Interviewer: The target is a DUF3997 domain-containing protein from Flavobacterium, possibly just one domain of it. Its sequence is: MKKTYFTVLLFIIFSCADNTNLGNDYYYLPEYEAMDIGYPNGAIIYKSFNKNIFKDVKISANVKKAKSNINYIIALQIPKNSSKRNYFIIDKRYDKIYGPLEKIDFFKLKSKMRINLNFDDK

The starting minibinder has 90 residues: SRAVREEILDALRRNSDPARPIAEAFVEAAATGDPAVVDAVYRRLAAAVEAGDDNGISYIIYKFFPRRGRYILSLIDEDGEPFFVSIPAN

Here is the predicted structure of the unmutated complex.
Amino acid sequence: MKKTYFTVLLFIIFSCADNTNLGNDYYYLPEYEAMDIGYPNGAIIYKSFNKNIFKDVKISANVKKAKSNINYIIALQIPKNSSKRNYFIIDKRYDKIYGPLEKIDFFKLKSKMRINLNFDDK
Amino acid sequence: SRAVREEILDALRRNSDPARPIAEAFVEAAATGDPAVVDAVYRRLAAAVEAGDDNGISYIIYKFFPRRGRYILSLIDEDGEPFFVSIPAN
């Protein structure tokens, strides 16, 4: 019974590969995968011409949430041993990163840029 | 996993990265399915990097992760920029 839950959980993590594509050659690397390639500080966002080729790290640690649409990524980083919540916006069209931002500044900028993304949406 | 290695090779061939010849050779070695071939090819590539015959690569190492069934090839170019490749072994 307990082995079955562990096996299913591990399989679900690996089968989320499609959820790792953020568009425009941006990728989300989940924490488990990031640790395997030498990023032990949690999940990252990177840009590359192939998801298995890892070269241009945009957000380097502890990315807990990421959502994307055609032009933008929003991301939430929560460093270990910290109460801080660092917010990011990536404009994929220009490879421009805004952040780390405080929550208030993030929502103001997101509204100003008319970004229709929500961390809680599926 | 043959399809994933072929996808990596195709992506490498479409891009003019200094790491391409080394990465291609390593992915081709991994495709044989023989760890001894992988290690032998790696030693040849590492000797070329040490000798400066390396297309601008200053550092190379690989690891095999048996739980994931993958090799990780790690390269650093002369500007200090990393280039890692995750390659299925099967």
């Amino acid at each position: 019974m307990k082995k079955t839950y562990f096996t299913v959980l591990l399989f679900i993590i690996f089968s989320c590969a499609d959820n790792t594509n953020l568009g425009n050659d941006y990728y989300y690397l989940p924490e488990y995968e990031a640790m395997d390639i030498g990023y032990p500080n949690g999940a990252i966002i990177y840009k590359s011409f192939n998801k298995n080729i890892f070269k241009d790290v945009k957000i380097s640690a502890n990315v807990k949430k990421a959502k994307s649409n055609i032009n933008y990524i929003i991301a939430l980083q929560i460093p270990k041993n910290s109460s801080k919540r660092n917010y990011f916006i990536i404009d994929k069209r220009y490879d421009k990163i805004y952040g780390p931002l405080e929550k208030i500044d993030f929502f103001k900028l997101k509204s100003k840029m008319r970004i229709n993304l929500n961390f809680d949406d599926k | 996993s043959r399809a994933v290695r072929e996808e990596i090779l195709d992506a490498l061939r479409r891009n003019s990265d200094p790491a391409r010849p080394i990465a291609e050779a390593f992915v081709e070695a991994a495709a044989t399915g023989d760890p001894a071939v992988v290690d032998a090819v790696y030693r040849r590539l590492a000797a070329a990097v040490e000798a400066g015959d390396d297309n601008g690569i200053s550092y190379i190492i690989y690891k095999f992760f048996p739980r994931r069934g993958r090799y990780i090839l790690s390269l650093i170019d002369e500007d200090g920029e990393p280039f890692f490749v995750s390659i299925p072994a099967n």

Where does it sit?

Designer: Against a helical patch of the target, with Y32, E33, D36 and I37, and loops carrying G38, Y39, F49, N50 and N52 through K55. All structures and outcomes here are computed predictions, not measurements. Each mutant is compared with the parent, the best design so far.

Interviewer: What do the binder swaps A11R and N15M do together?

Designer: The predicted effect is negative. In the parent, A11 on the first helix rests against target F49 and N50, and loop residue N15 also meets F49. The mutant has no reliable pose. Arginine may be too bulky there, but either swap could be responsible.

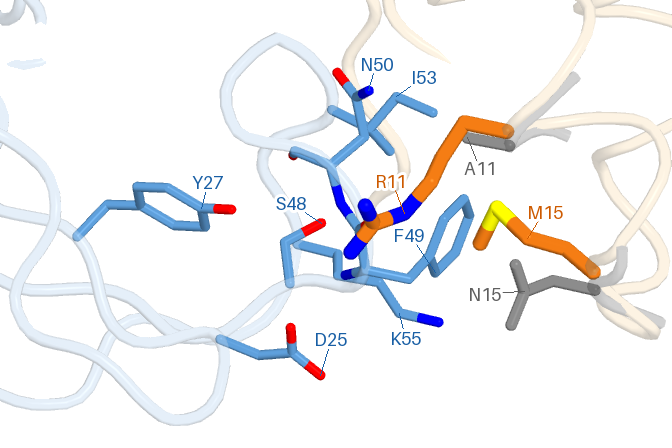
A11R and N15M laid onto the parent's pose near target F49 and N50, with old side chains gray, new ones orange and target residues blue. The close-ups each come from a single predicted structure, whose polar contacts are dashed; the text counts only contacts that most of the models share.

Interviewer: And V4E, on the same helix?

Designer: It underperforms in silico. The valine only grazes target N52, and the mutant cannot be placed with confidence, so the contacts don't explain the drop.

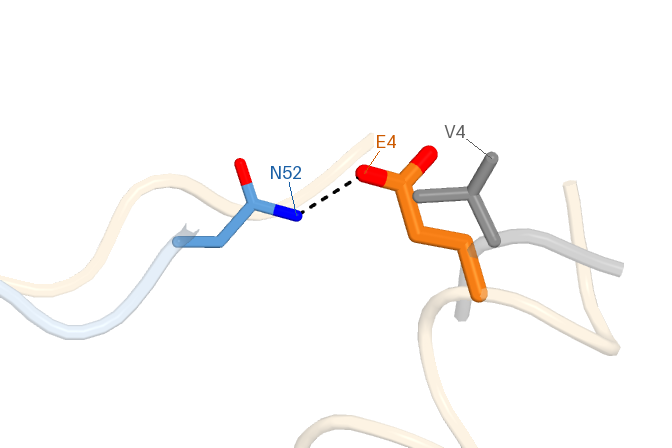
V4E beside target N52.

Interviewer: What about P82I, in the third strand?

Designer: That also underperforms. Proline makes glancing contact with target F54 and K55, and the mutant's pose is uncertain. Its ring restricts the backbone, so it may help shape this strand.

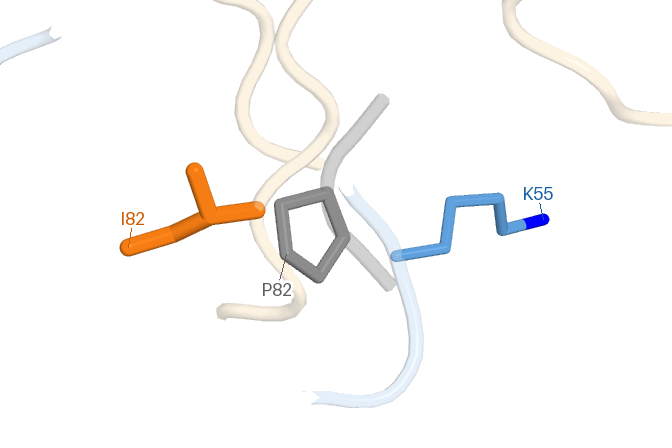
P82I beside target K55.

Interviewer: How does F65Y fare?

Designer: The predicted effect is neutral, so the parent stays. Either ring on the first strand lies against target D36, suggesting the hydroxyl adds little. Binder R68 loses its salt bridge to target E33 at no evident cost.

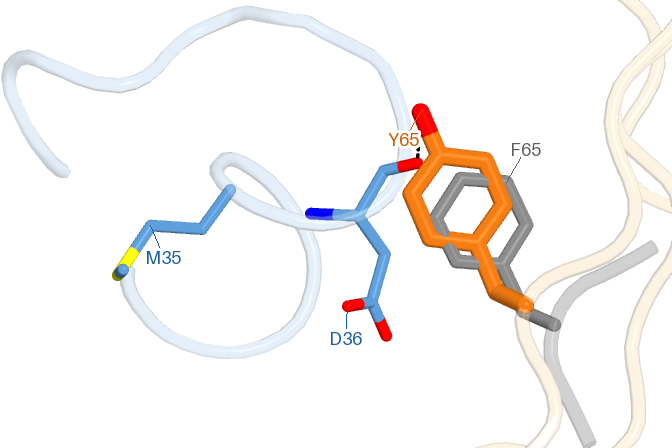
F65Y near target M35 and D36.

Interviewer: What happens with R68W?

Designer: This mutant underperforms in silico. The loop arginine leans on target Y32 and E33 and forms salt bridges with E33 and D36. Tryptophan yields no dependable pose, plausibly because a neutral ring cannot pair with those acidic side chains.

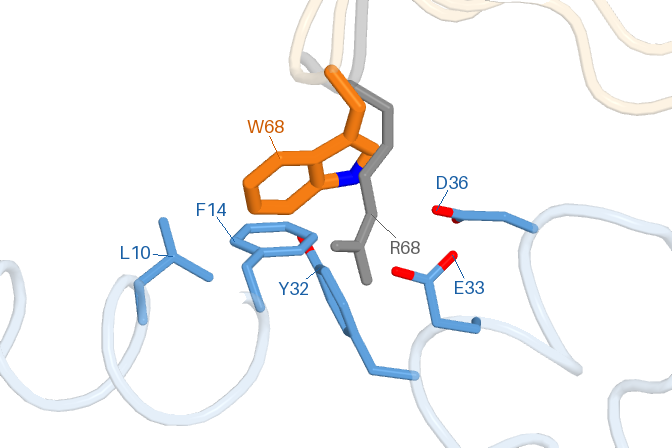
R68W laid onto the parent's pose near target Y32, E33 and D36.

Interviewer: And next door, R67A?

Designer: It comes out about level and isn't kept. Alanine gives up a salt bridge to target D36 and makes no lasting contact. The links from binder R68 to target E33 and binder F83 to target F49 also go. R67 seems the more dispensable of the two arginines.

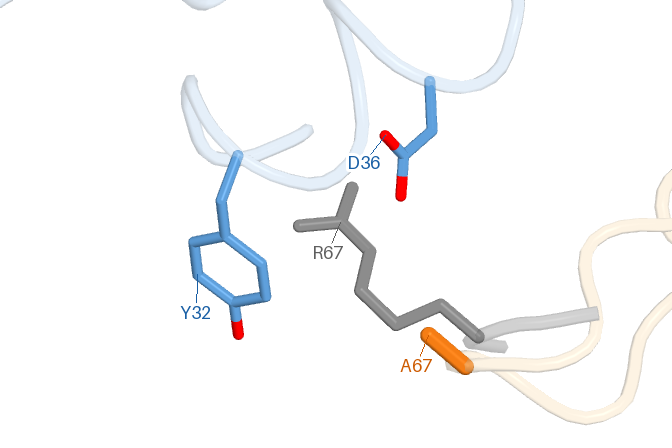
R67A near target Y32 and D36.

Interviewer: What about I8Y with F84V?

Designer: The predicted effect is strongly negative. Helical I8 touches target N52, while F84, in the third strand, lies against target F54 and shares a backbone hydrogen bond with it. No trustworthy pose emerges. Tyrosine might crowd the interface, or valine might cover too little of F54; the pair can't separate these.

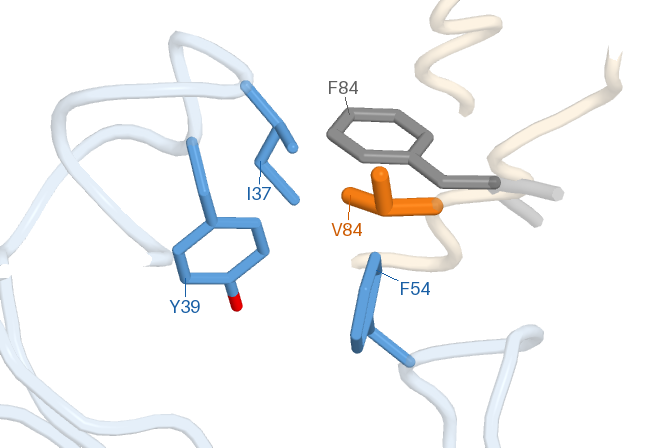
F84V near target I37, Y39 and F54.

Interviewer: Further along that strand, V85H?

Designer: It underperforms by a wide margin. Valine makes a hydrophobic contact with target I53, and the mutant's placement is unresolved. A larger, more polar ring probably suits that greasy neighbour poorly.

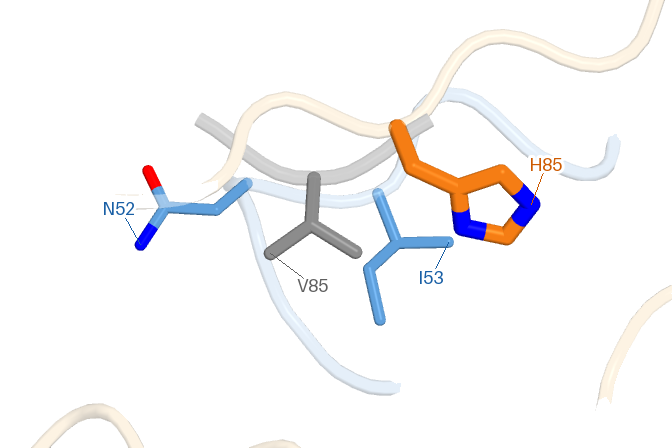
V85H near target N52 and I53.

Interviewer: And F83M?

Designer: It outperforms in silico and becomes the parent. Phenylalanine reaches from the third strand to target F49, I53 and K55, whereas methionine keeps only I53. The contacts alone don't explain the gain, though a flexible side chain may settle more easily than a rigid ring.

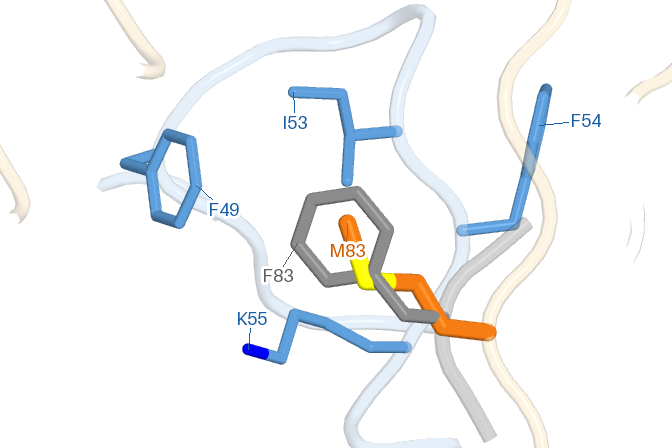
F83M among target F49, I53, F54 and K55.

Interviewer: What does S86D do?

Designer: Its predicted effect is large and negative. This strand serine touches target F54 and bonds backbone to backbone with N52. Aspartate leaves no convincing pose. It generally favors strands less, and its charge may be unwelcome near target E33.

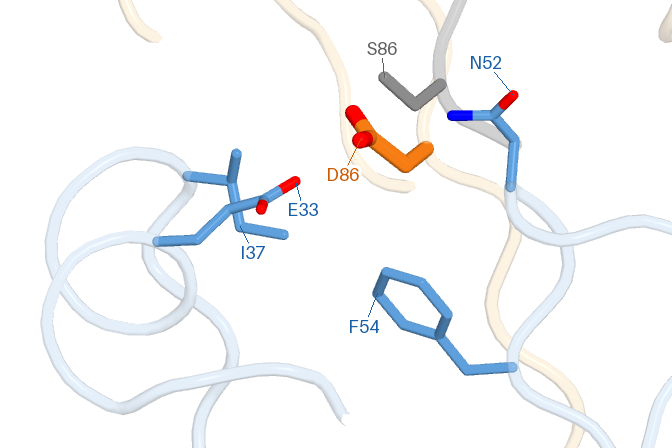
S86D near target E33, I37, N52 and F54.

Interviewer: What about V4E on the current parent?

Designer: Here it strongly outperforms in silico and is carried forward. Where valine brushes target N52, the longer, polar glutamate hydrogen-bonds to it. Binder I8 gains contact with target I53, M83 shifts from target I53 to K55, and F84 reaches target G38. Binder L12 and R68 lose their packing against target F49 and D36, respectively.

The same swap is unfavorable alongside F83, so its effect depends on position 83. Perhaps methionine permits the adjustment that brings glutamate into reach.

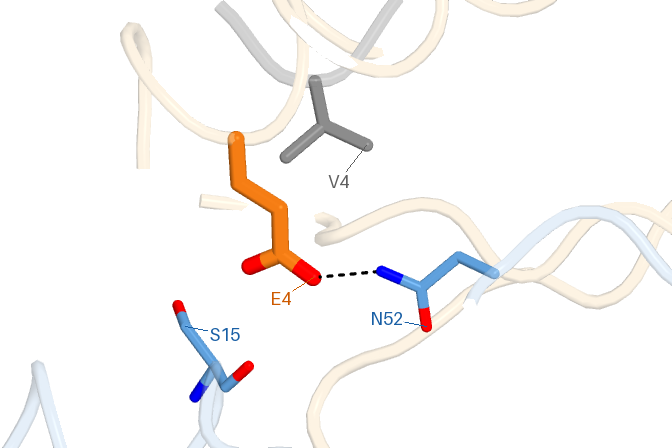
V4E near target S15 and N52.

Interviewer: How about E7A with N15L?

Designer: The predicted effect is positive, and both join the parent. Helical E7 has a backbone hydrogen bond to target N50, which alanine scarcely contacts. Position 15 meets target F49 before and after. Leucine is plausibly a better partner for that aromatic ring, but neither swap can take the credit alone.

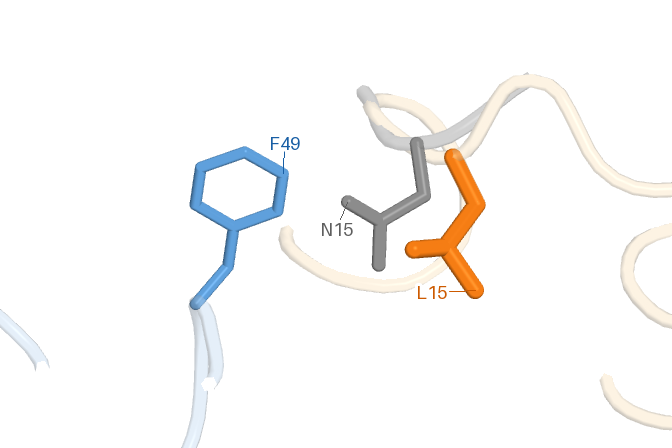
N15L beside target F49.

Interviewer: And F84Y?

Designer: It performs much like the parent, which stays. Both rings nestle against target I37, G38, Y39 and F54, and the backbone bond to F54 persists. Tyrosine adds a hydrogen bond to the G38 backbone, which may only repay the cost of shedding water.

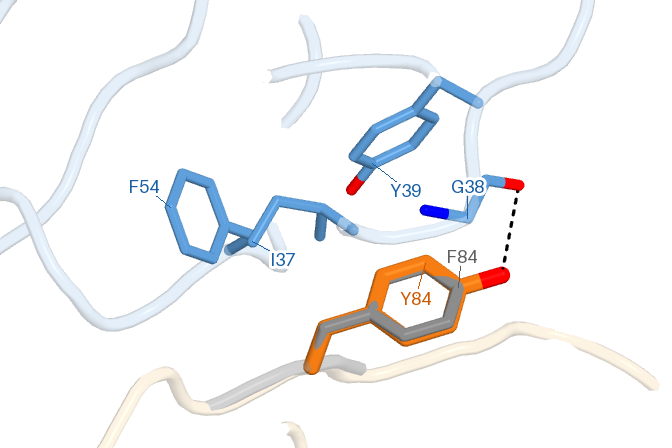
F84Y among target I37, G38, Y39 and F54.

Interviewer: What comes of A7S with I72T?

Designer: A strongly negative predicted effect, despite new hydrogen bonds. Serine bonds to target N50, which alanine only skims. On the second strand, threonine trades isoleucine's packing against target I37 for a bond to its backbone. Binder F84 loses target I37 and G38, binder F65 moves onto them from D36, and R67 gains a salt bridge to target D36. Disturbed hydrophobic packing may outweigh the polar gains, though neither swap is isolated.

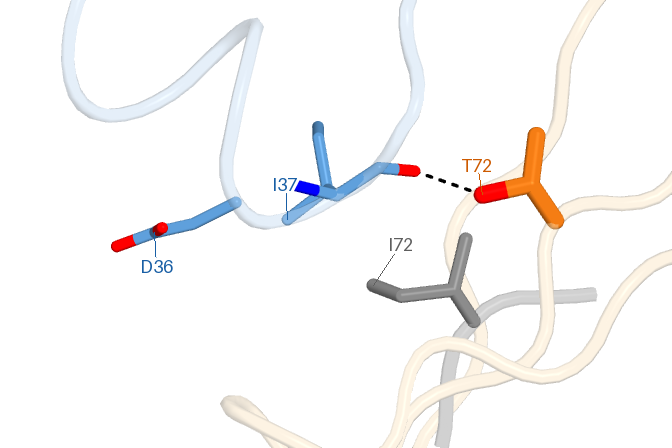
I72T near target D36 and I37.

Interviewer: And L12W with R70G?

Designer: That mutant underperforms heavily. Helical L12 sits against target I53, and R70, on the second strand, hydrogen-bonds to target N52. Without a reliable pose, the cause is open: tryptophan could be too large, while glycine removes a side chain and could loosen the strand.

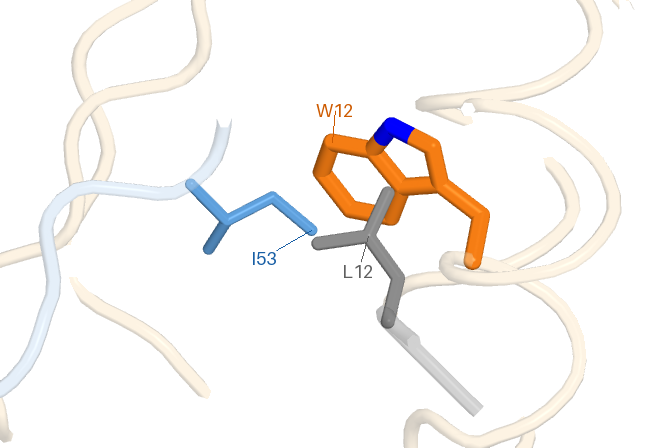
L12W beside target I53.

Interviewer: What about A11L with S86L?

Designer: The predicted effect is sharply negative. A11 fits against target F49 and N50, while S86 touches target N52 and pairs with its backbone. The mutant finds no clear placement. Both swaps add bulk, so crowding at either site is possible.

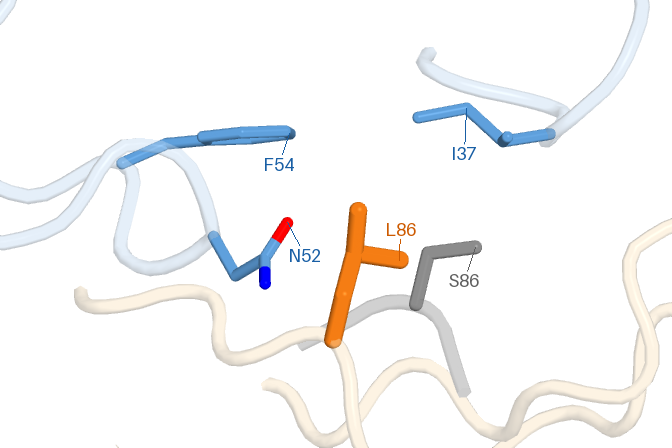
S86L near target I37, N52 and F54.

Interviewer: Which design comes out best overall?

Designer: The one carrying V4E, E7A, N15L and F83M, which far outperforms the start in silico and has a confidently predicted interface: SRAEREAILDALRRLSDPARPIAEAFVEAAATGDPAVVDAVYRRLAAAVEAGDDNGISYIIYKFFPRRGRYILSLIDEDGEPMFVSIPAN

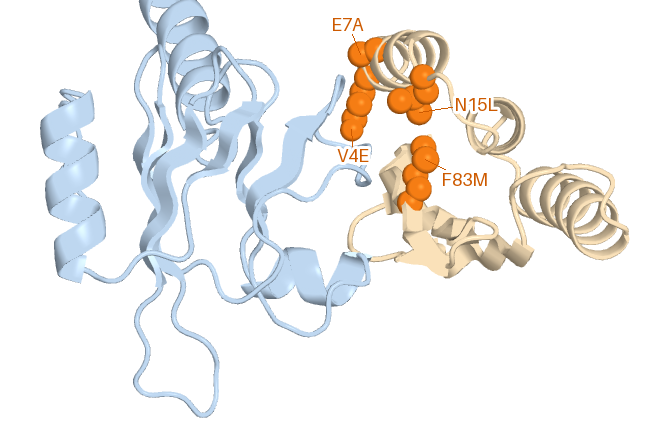
The final complex, with the target pale blue, the binder pale orange and side chains that differ from the start as orange spheres.

Interviewer: So what does this target want from a binder?

Designer: The predictions favor a strand that pairs with the backbone of target N52 and F54 through binder positions 86 and 84. It does best with proline at 82, methionine at 83, an aromatic ring at 84, valine at 85 and a small serine at 86.

Around that strand, they favor hydrophobic side chains at binder 12, 15 and 72, facing target I53, F49 and I37, with isoleucine at 8 and alanine at 7 and 11, although that evidence comes from paired swaps. Target N52 takes hydrogen bonds from binder R70 and E4, the latter helping once M83 is present. Binder R68 supplies a positive charge for target D36.

They argue against histidine at 85, aspartate at 86, tryptophan at 68 and, less certainly, extra bulk at 8, 11 or 12. An added hydrogen bond is no assurance of a predicted gain, especially when it displaces hydrophobic packing.